# An antibody Fv against SpoVG

The starting design is an antibody Fv that lays its third heavy-chain loop along a strand of septation protein SpoVG, from unclassified Candidatus Omnitrophota.

Target: MLNFTVKRLYRFDGEGSLKAIADVAIGEEFLVKGFRVVEGKKGIFVSGPQQAGNDGKWYPTAYPLNDEIKKELEKVVMEAFGNGE

Starting design: VH: QVQLVQSGGEVKKPGASVKVSCKASGYDDDYYAISWVRQAPGQGLEWMGWIRNGDEGAKYAQKVQGRVSMTIDTHTSTANMELRSLRSDDTAVYYCAKYSEITDETGNTISKFVWGQGTTVTVSS VL: DVVMTQSPLSLPVTLGQPASISCRSSQSLLSNDGVHYLSWFQQRPGQSPRRLIYKVSNRDSGVPDRFSGSGSGTDFTLKISRVEAEDVGVYYCMQNLDFPWTFGGGTKVEIK

Here is the predicted structure of the unmutated complex.
């Protein structure tokens, strides 16, 4: 199982769907920046980092390849978001 | 350590535009928001809007919606606010403020709210 | 818009005595995350504002512990346990829960 650690979490106060951005270390050896904590219609979820293309559209740059890793990543990021003390 | 340095004061006529710049120094955050707040002479603080580096772009207060544009240039660490179609009641000191709140891996949270020195904009006929 | 009402508007205080400033919001400032989004700012004469307190009761870095915040729902208080000469200025509460962010009208603290 891949190990995920949130190294920094940038919080945004107030109204808006984007609640936080998290930088996540994989296996304590590789850092992926820009995971997003987003409030959607069905609750808060984690979205992967994105980069703007030359056409003005946003493209994902890193994402989990299976549901088990996706749920583990989301759990780790959501725990860091909830433990902001 | 982080300082926000704003452009100099300006005198404008009604109907003109003004652009106020806000440059960060000592800056090391990847994600943050810049708010613009103004203060008319002898009056309180009025939030005008904010812009986020990283997502969602800018949001503007209804009172200035349609007349204001806010941008961030990350290469120069400079935020800009442009207010168009100026009126005499736009006379105020305009502040930029940088907001960030960062939680580290041990769960410690540091919140920062830093203000620029203010830019006086005078709109007179 | 969320209306923020401060009282008193003017607060003359004797040096070394406590001061208390009230802020009331037109709606609850409690977010779904269980946090109230209420901040206090100080503006000394001729200076830019400076944040003192965020999320009701958290002191900003470098803010003396004589400043404390409390409250919940719609009612919030900033207290200065012993007023010093450097505390002269205007104090503003602000909500940052709902767009647009709004400030209270300010409370001017003066030394008698």
């Amino acid at each position: 199982m891949l190990n995920f650690t949130v190294k920094r979490l940038y919080r945004f106060d107030g109204e808006g769907s984007l609640k936080a951005i998290a930088d996540v270390a994989i296996g304590e050896e590789f850092l992926v920046k820009g995971f997003r904590v987003v409030e959607g219609k069905k609750g808060i979820f984690v979205s992967g980092p994105q980069q703007a293309g030359n056409d003005g559209k946003w493209y994902p740059t890193a994402y989990p390849l299976n549901d088990e890793i996706k749920k583990e990543l989301e759990k780790v990021v959501m725990e860091a978001f909830g433990n902001g003390e | 350590q982080v300082q926000l340095v704003q452009s100099g004061g300006e005198v404008k006529k009604p109907g003109a535009s003004v652009k106020v710049s806000c440059k960060a120094s000592g800056y090391d955050d990847d994600y943050y928001a810049i708010s613009w707040v103004r203060q008319a002479p002898g009056q309180g603080l009025e939030w005008m809007g904010w812009i986020r580096n990283g997502d969602e772009g800018a949001k503007y207060a209804q009172k200035v919606q349609g007349r204001v544009s806010m941008t961030i240039d990350t290469h120069t660490s400079t935020a800009n606010m442009e207010l168009r179609s100026l009126r005499s009641d736009d006379t105020a000191v305009y502040y930029c403020a940088k907001y960030s709140e960062i939680t580290d891996e041990t769960g410690n949270t540091i919140s920062k709210f830093v203000w620029g020195q203010g830019t006086t904009v005078t709109v007179s006929s | 818009d969320v209306v923020m009402t401060q009282s008193p508007l003017s607060l003359p205080v004797t040096l070394g005595q406590p001061a208390s400033i009230s802020c009331r919001s037109s709606q609850s400032l409690l977010s779904n995350d269980g946090v109230h989004y209420l901040s206090w700012f100080q503006q000394r004469p001729g200076q830019s504002p400076r944040r003192l307190i965020y999320k009701v009761s958290n002191r900003d870095s470098g803010v003396p512990d004589r400043f404390s915040g409390s409250g919940s729902g719609t009612d919030f208080t900033l207290k200065i346990s012993r007023v010093e000469a450097e505390d002269v200025g205007v104090y503003y509460c602000m909500q940052n829960l709902d767009f647009p962010w709004t400030f209270g009208g300010g409370t001017k603290v003066e030394i008698k």

All structures and outcomes here are computational predictions, not measured results. Numbering runs sequentially along each chain. Binder residues are marked HC (heavy chain) or LC (light chain), and unmarked residues are the target's.

HC Glu101, Thr103 and Glu105 pair their backbones with Arg11, Leu9 and Lys7. In CDR-H1, HC Tyr31 rests on Tyr10 and Ile21, while HC Asp30 forms a salt bridge with Lys33. CDR-H2 reaches Leu18 and Arg36, and the light chain meets the loop from Asp13 to Glu15.

Each mutant is built from the reference, the best design so far, and compared with it.

## The target strand and its surroundings

What does HC p.Tyr32Trp/p.Ile102Asn do to the starting design?

Result: The modelled interaction gets weaker. HC Asn102 keeps the isoleucine's packing on Arg8 and Tyr10 and adds a hydrogen bond to Arg8, while HC Trp32 finds no lasting contact. The pose shifts, however, and hydrogen bonds to Ser17 and Gly84 disappear. A local bond can come with costs elsewhere.

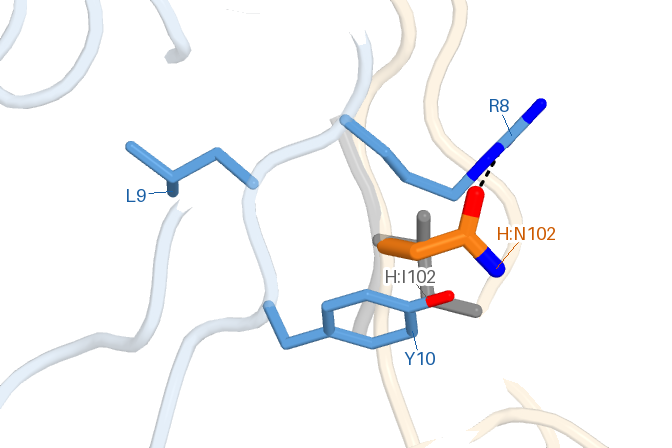
HC p.Ile102Asn beside Arg8, Leu9 and Tyr10, with the old side chain gray, the new one orange and the target's residues blue. The close-ups each come from a single predicted structure, whose polar contacts are dashed; the text follows the consensus of the predictions, so the two can differ.

How does HC p.Asp55Val/p.Glu105Tyr fare?

Result: It underperforms in silico. HC Val55, in CDR-H2, trades a salt bridge with Arg36 for packing on Leu18. HC Tyr105 keeps the backbone pairing with Lys7 but cannot form the glutamate's salt bridge. Losing these charge pairs plausibly explains the decline.

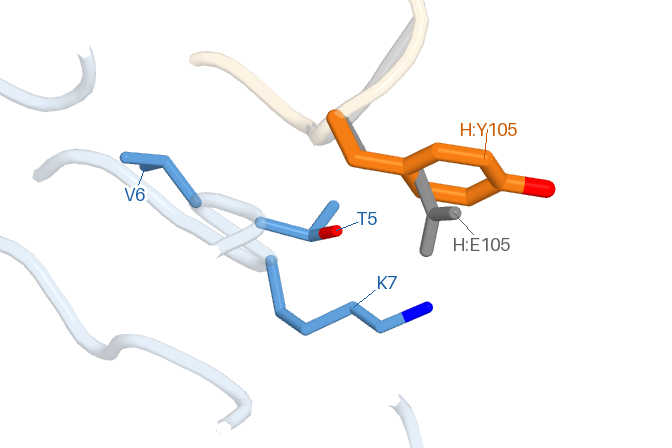
HC p.Glu105Tyr beside Thr5, Val6 and Lys7.

What about HC p.Tyr32Ile/p.Tyr99Phe/LC p.Tyr37Asn?

Result: The predicted effect is about neutral, so the reference stays. HC Phe99 still touches Asp13 but lacks the hydroxyl that bonded to it. LC Asn37 largely withdraws from Asp13, and HC Ile32 makes no steady contact. New CDR-H1 hydrogen bonds to Arg8 and Gly34 may compensate.

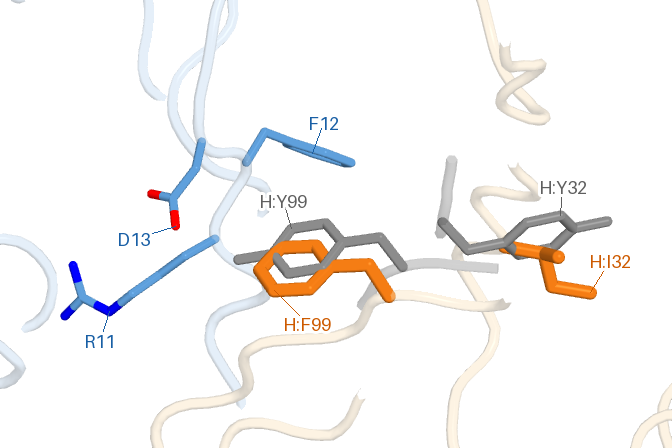
HC p.Tyr32Ile/p.Tyr99Phe near Arg11, Phe12 and Asp13.

What follows from HC p.Asp30Lys/p.Glu101Met/p.Thr103Tyr?

Result: The predicted loss is large, and the model cannot place the binder reliably. Judging from the old contacts, HC Lys30 would face the like-charged Lys33, and a bulky tyrosine would replace the small threonine that bonds to Arg11.

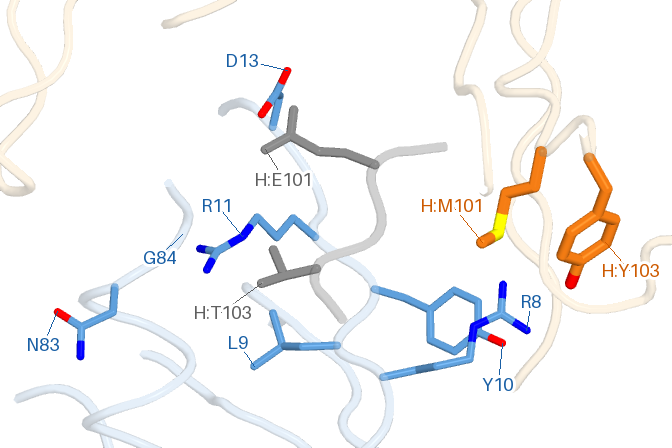
HC p.Glu101Met/p.Thr103Tyr laid onto the reference pose near Leu9, Arg11 and Asp13.

## The Asp13 loop and the Tyr10 patch

How does the interface respond to HC p.Ala33Ser/p.Gly57Ile/p.Glu101Ile?

Result: The modelled interaction gets stronger, and this becomes the reference. HC Glu101 sat close to the equally negative Asp13. Isoleucine removes that charge, keeps the backbone pairing, and packs on both Arg11 and Asp13. HC Ser33 adds a hydrogen bond to Glu15, which alanine could not, while HC Ile57 has no steady partner. HC Asp30 now also bonds to Tyr10, although the Arg36 salt bridge is lost. Relieved repulsion and the new bonds may share the credit.

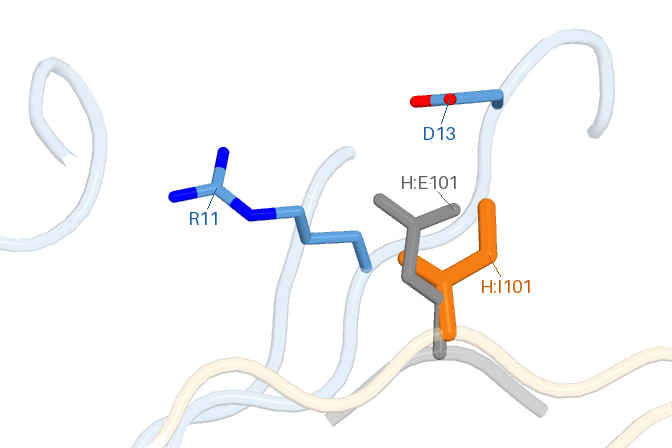
HC p.Glu101Ile beside Arg11 and Asp13.

Where does HC p.Ser33Arg/LC p.Tyr37Pro lead?

Result: The calculation disfavors it. HC Arg33 gives up the serine's bond to Glu15 and forms a salt bridge with Asp13, while LC Lys55 loses its own bridge to that residue. LC Pro37 abandons the tyrosine's packing on Asp13. The arginine seems merely to replace an existing partner.

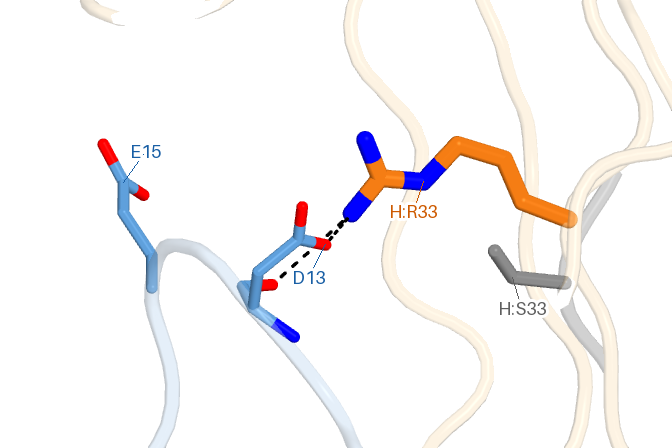
HC p.Ser33Arg near Asp13 and Glu15.

What happens with HC p.Asp30Val/p.Tyr31Leu/p.Ile101Leu?

Result: It underperforms badly in silico, with no trustworthy pose. Valine cannot reproduce HC Asp30's polar bonds to Tyr10 and Lys33, and leucine lacks the ring that HC Tyr31 spread over Tyr10, Phe12 and Ile21. HC Leu101 also alters the shape facing Arg11, so the cause cannot be isolated.

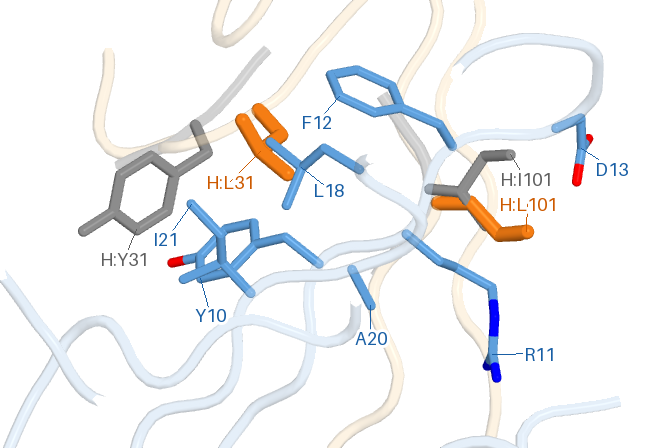
HC p.Tyr31Leu/p.Ile101Leu near Tyr10, Arg11, Phe12, Asp13 and Ile21.

And HC p.Asp30Gln/p.Tyr31Arg/p.Thr103Pro?

Result: The predicted effect is strongly negative, and no dependable placement emerges. HC Gln30 lacks the charge that paired with Lys33, and HC Arg31 brings a charge to a largely nonpolar patch. HC Pro103 has no backbone NH, which probably disrupts the pairing with Leu9.

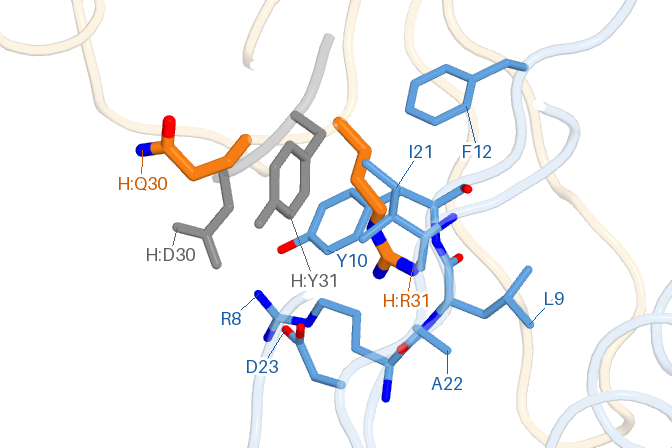
HC p.Asp30Gln/p.Tyr31Arg laid onto the reference pose near Tyr10, Phe12, Ile21 and Asp23.

What is the effect of HC p.Ser33Arg/p.Thr103Glu?

Result: A large predicted loss, with the binding mode unresolved. Both changes remove a hydroxyl, one bonded to Glu15 and the other to Arg11. Since the earlier HC Arg33 mutant still docked, suspicion falls on HC Glu103. A nearby arginine does not guarantee that an acid will fit.

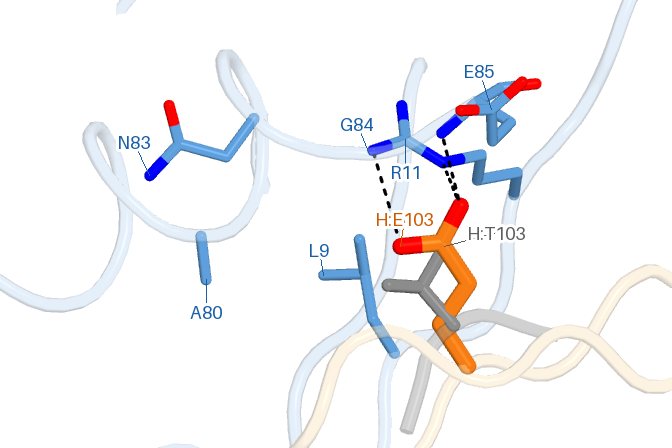
HC p.Thr103Glu near Leu9, Arg11, Asn83 and Gly84.

How does the model judge HC p.Tyr99Asn/LC p.Asp98Glu?

Result: It is favored by the calculation and becomes the reference. HC Tyr99 had come to only graze Asp13 and Glu15, whereas the smaller asparagine hydrogen-bonds to Glu15. LC position 98 has no steady contact before or after. The new bond is the likelier explanation, though it is not tested alone.

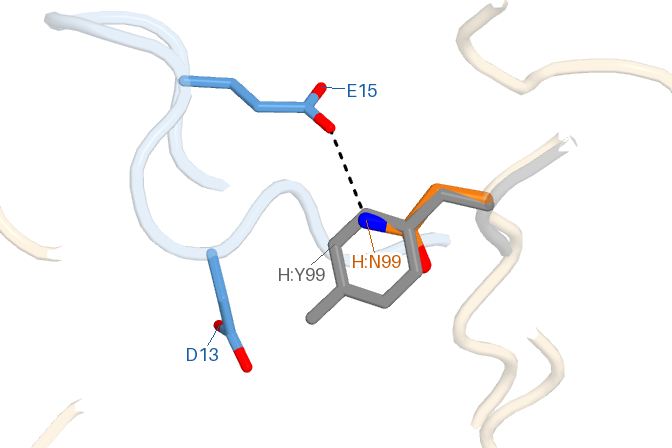
HC p.Tyr99Asn beside Asp13 and Glu15.

What comes of HC p.Tyr31Asn/p.Arg52Tyr/LC p.Asn96Val?

Result: The modelled interaction gets much weaker. HC Tyr52 keeps the packing on Phe12 and Leu18 but loses the arginine's salt bridge and hydrogen bond to Glu15. HC Asn31 no longer reaches Phe12, and the hydrogen bonds from HC Asp30 and HC Ser33 also go. LC Val96 now packs on Asp13, which is apparently little compensation.

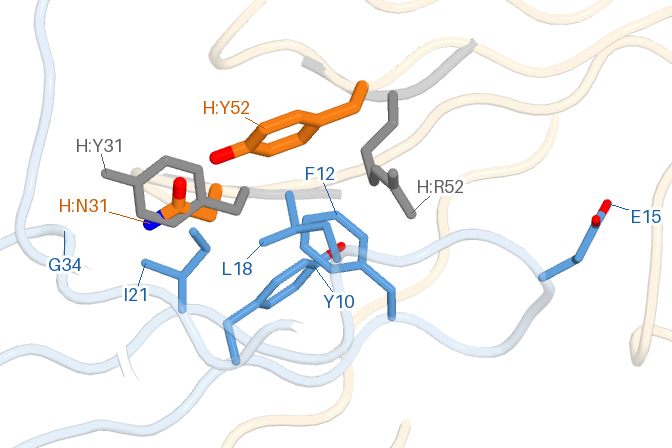
HC p.Tyr31Asn/p.Arg52Tyr near Tyr10, Phe12, Glu15, Leu18 and Ile21.

What does HC p.Tyr32Gly/LC p.Tyr37Trp bring?

Result: The calculation strongly disfavors it. LC Trp37 extends the packing from Asp13 to Gly14, but other light-chain contacts with Asp13, Gly14 and Glu15 vanish, perhaps through crowding. HC Tyr32 only brushed Phe12, yet glycine there might loosen CDR-H1.

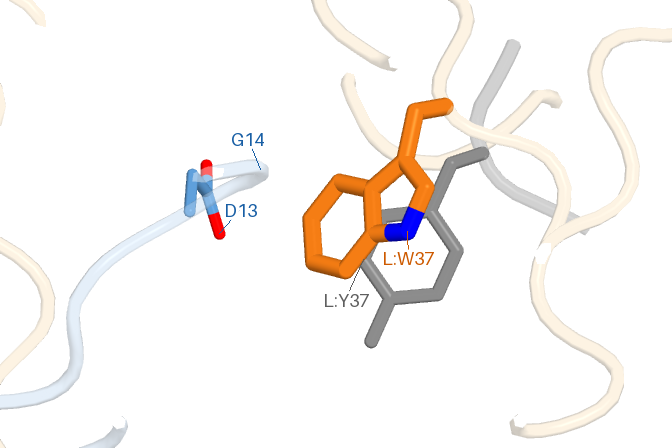
LC p.Tyr37Trp beside Asp13 and Gly14.

## CDR-H3 and the flanking loops

How does HC p.Ile101Leu/p.Ile102Phe compare?

Result: The predicted loss is large. HC Leu101 holds Arg11 but leaves Asp13, while HC Phe102 covers Arg8 and Tyr10 as before. Elsewhere, HC Asp30 loses Tyr10 and LC Phe99 loses Glu15. The contacts only partly explain the size of the drop, and isoleucine's β-branched, strand-favoring shape may also matter.

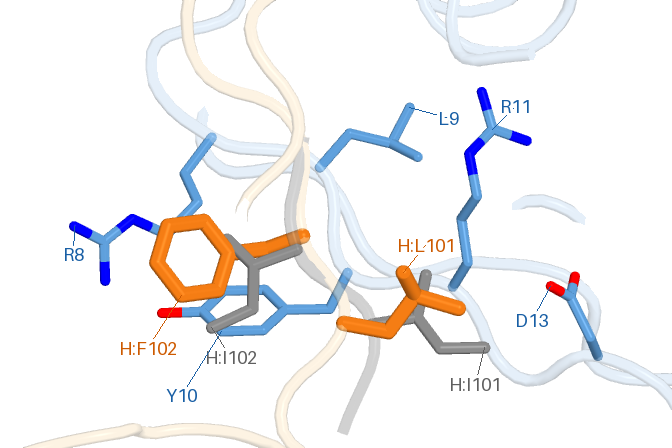
HC p.Ile101Leu/p.Ile102Phe along Arg8 to Arg11, near Asp13.

What happens under HC p.Asn108Arg/p.Ser111Asn/LC p.Asp33Lys?

Result: It outperforms the reference in silico and replaces it. Neither heavy-chain position touches the target steadily, before or after, and LC Lys33 only just reaches Phe81. HC Asp29 gains packing on Tyr10 as LC Trp101 loses packing on Gly14. These small shifts do not explain the predicted gain.

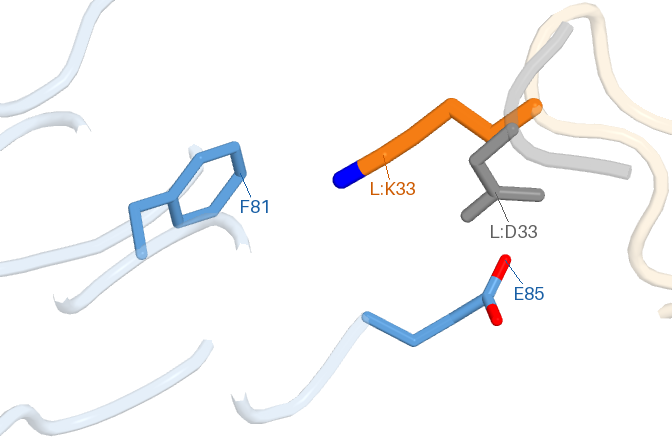
LC p.Asp33Lys near Phe81 and Glu85.

What about HC p.Asp29Asn/p.Tyr31Asp/LC p.Trp101Tyr?

Result: The predicted effect is sharply negative, without a credible pose. HC Asp29 lay against Tyr10, and LC Trp101 bonded to Gly14's backbone and packed on Glu15. HC Asp31 would put a charge where a ring covered Tyr10 and Ile21, a plausible contributor.

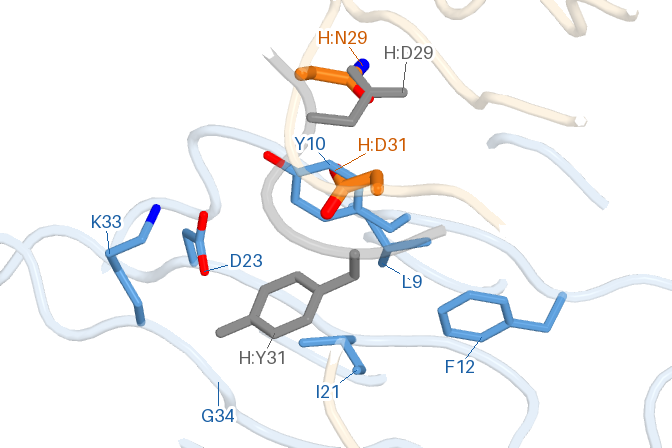
HC p.Asp29Asn/p.Tyr31Asp laid onto the reference pose near Tyr10, Ile21, Asp23 and Lys33.

Where does HC p.Tyr31Trp/p.Thr109Phe/LC p.Asn96Tyr take the design?

Result: The modelled interaction gets far weaker, and the pose moves. HC Trp31 leaves Tyr10 for Leu18 and Arg36, keeping Ile21. HC Phe109 spreads over Arg8 to Tyr10, where the threonine had no hold, and LC Tyr96 swaps a hydrogen bond to Asp13 for packing. The backbone pairing with Lys7 and HC Thr103's bond to Arg11 are lost, suggesting that the added bulk displaces CDR-H3.

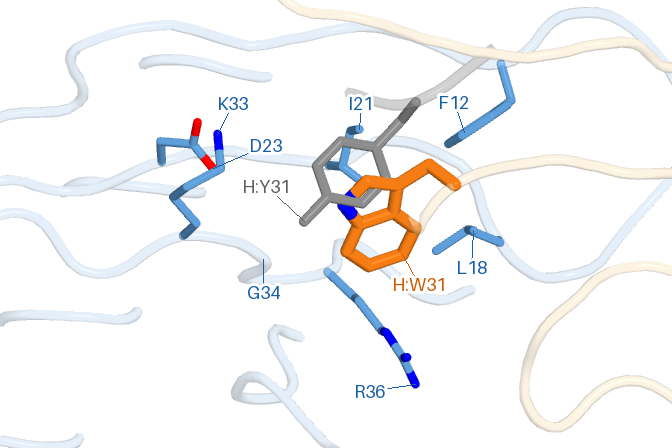
HC p.Tyr31Trp near Leu18, Ile21 and Arg36.

## The whole interface

The best design carries HC p.Ala33Ser/p.Gly57Ile/p.Tyr99Asn/p.Glu101Ile/p.Asn108Arg/p.Ser111Asn and LC p.Asp33Lys/p.Asp98Glu. It far outperforms the start in silico, with a confidently modelled interface.

Final design: VH: QVQLVQSGGEVKKPGASVKVSCKASGYDDDYYSISWVRQAPGQGLEWMGWIRNGDEIAKYAQKVQGRVSMTIDTHTSTANMELRSLRSDDTAVYYCAKNSIITDETGRTINKFVWGQGTTVTVSS VL: DVVMTQSPLSLPVTLGQPASISCRSSQSLLSNKGVHYLSWFQQRPGQSPRRLIYKVSNRDSGVPDRFSGSGSGTDFTLKISRVEAEDVGVYYCMQNLEFPWTFGGGTKVEIK

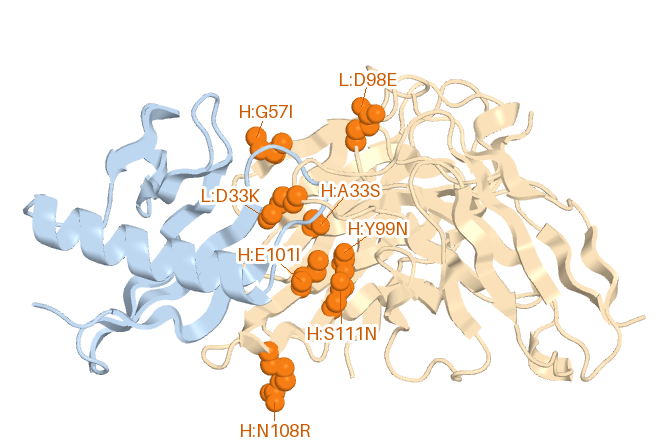
The final complex, with the target pale blue, the binder pale orange and side chains that differ from the start as orange spheres.

Because the changes came in groups, preferences at single positions are inferences. The predictions favor a CDR-H3 paired with the Lys7 to Arg11 strand, with isoleucines at HC 101 and 102, a small hydroxyl at HC 103 and an acid at HC 105. They also favor HC Tyr31 over Tyr10 and Ile21, beside HC Asp30 facing Lys33.

The acidic loop appears to want hydrogen-bond donors and well-placed positive charges: HC Ser33 and HC Arg52 for Glu15, and LC Lys55 for Asp13, with LC Tyr37, Phe99 and Trp101 packed around it. HC Asn99 belongs to a favored mutant, though its bond to Glu15 does not persist in the final model.

The calculations argue against an acid at HC 101 beside Asp13, against replacing HC Asp30, Tyr31 or Thr103, and against larger rings that add packing while displacing existing bonds.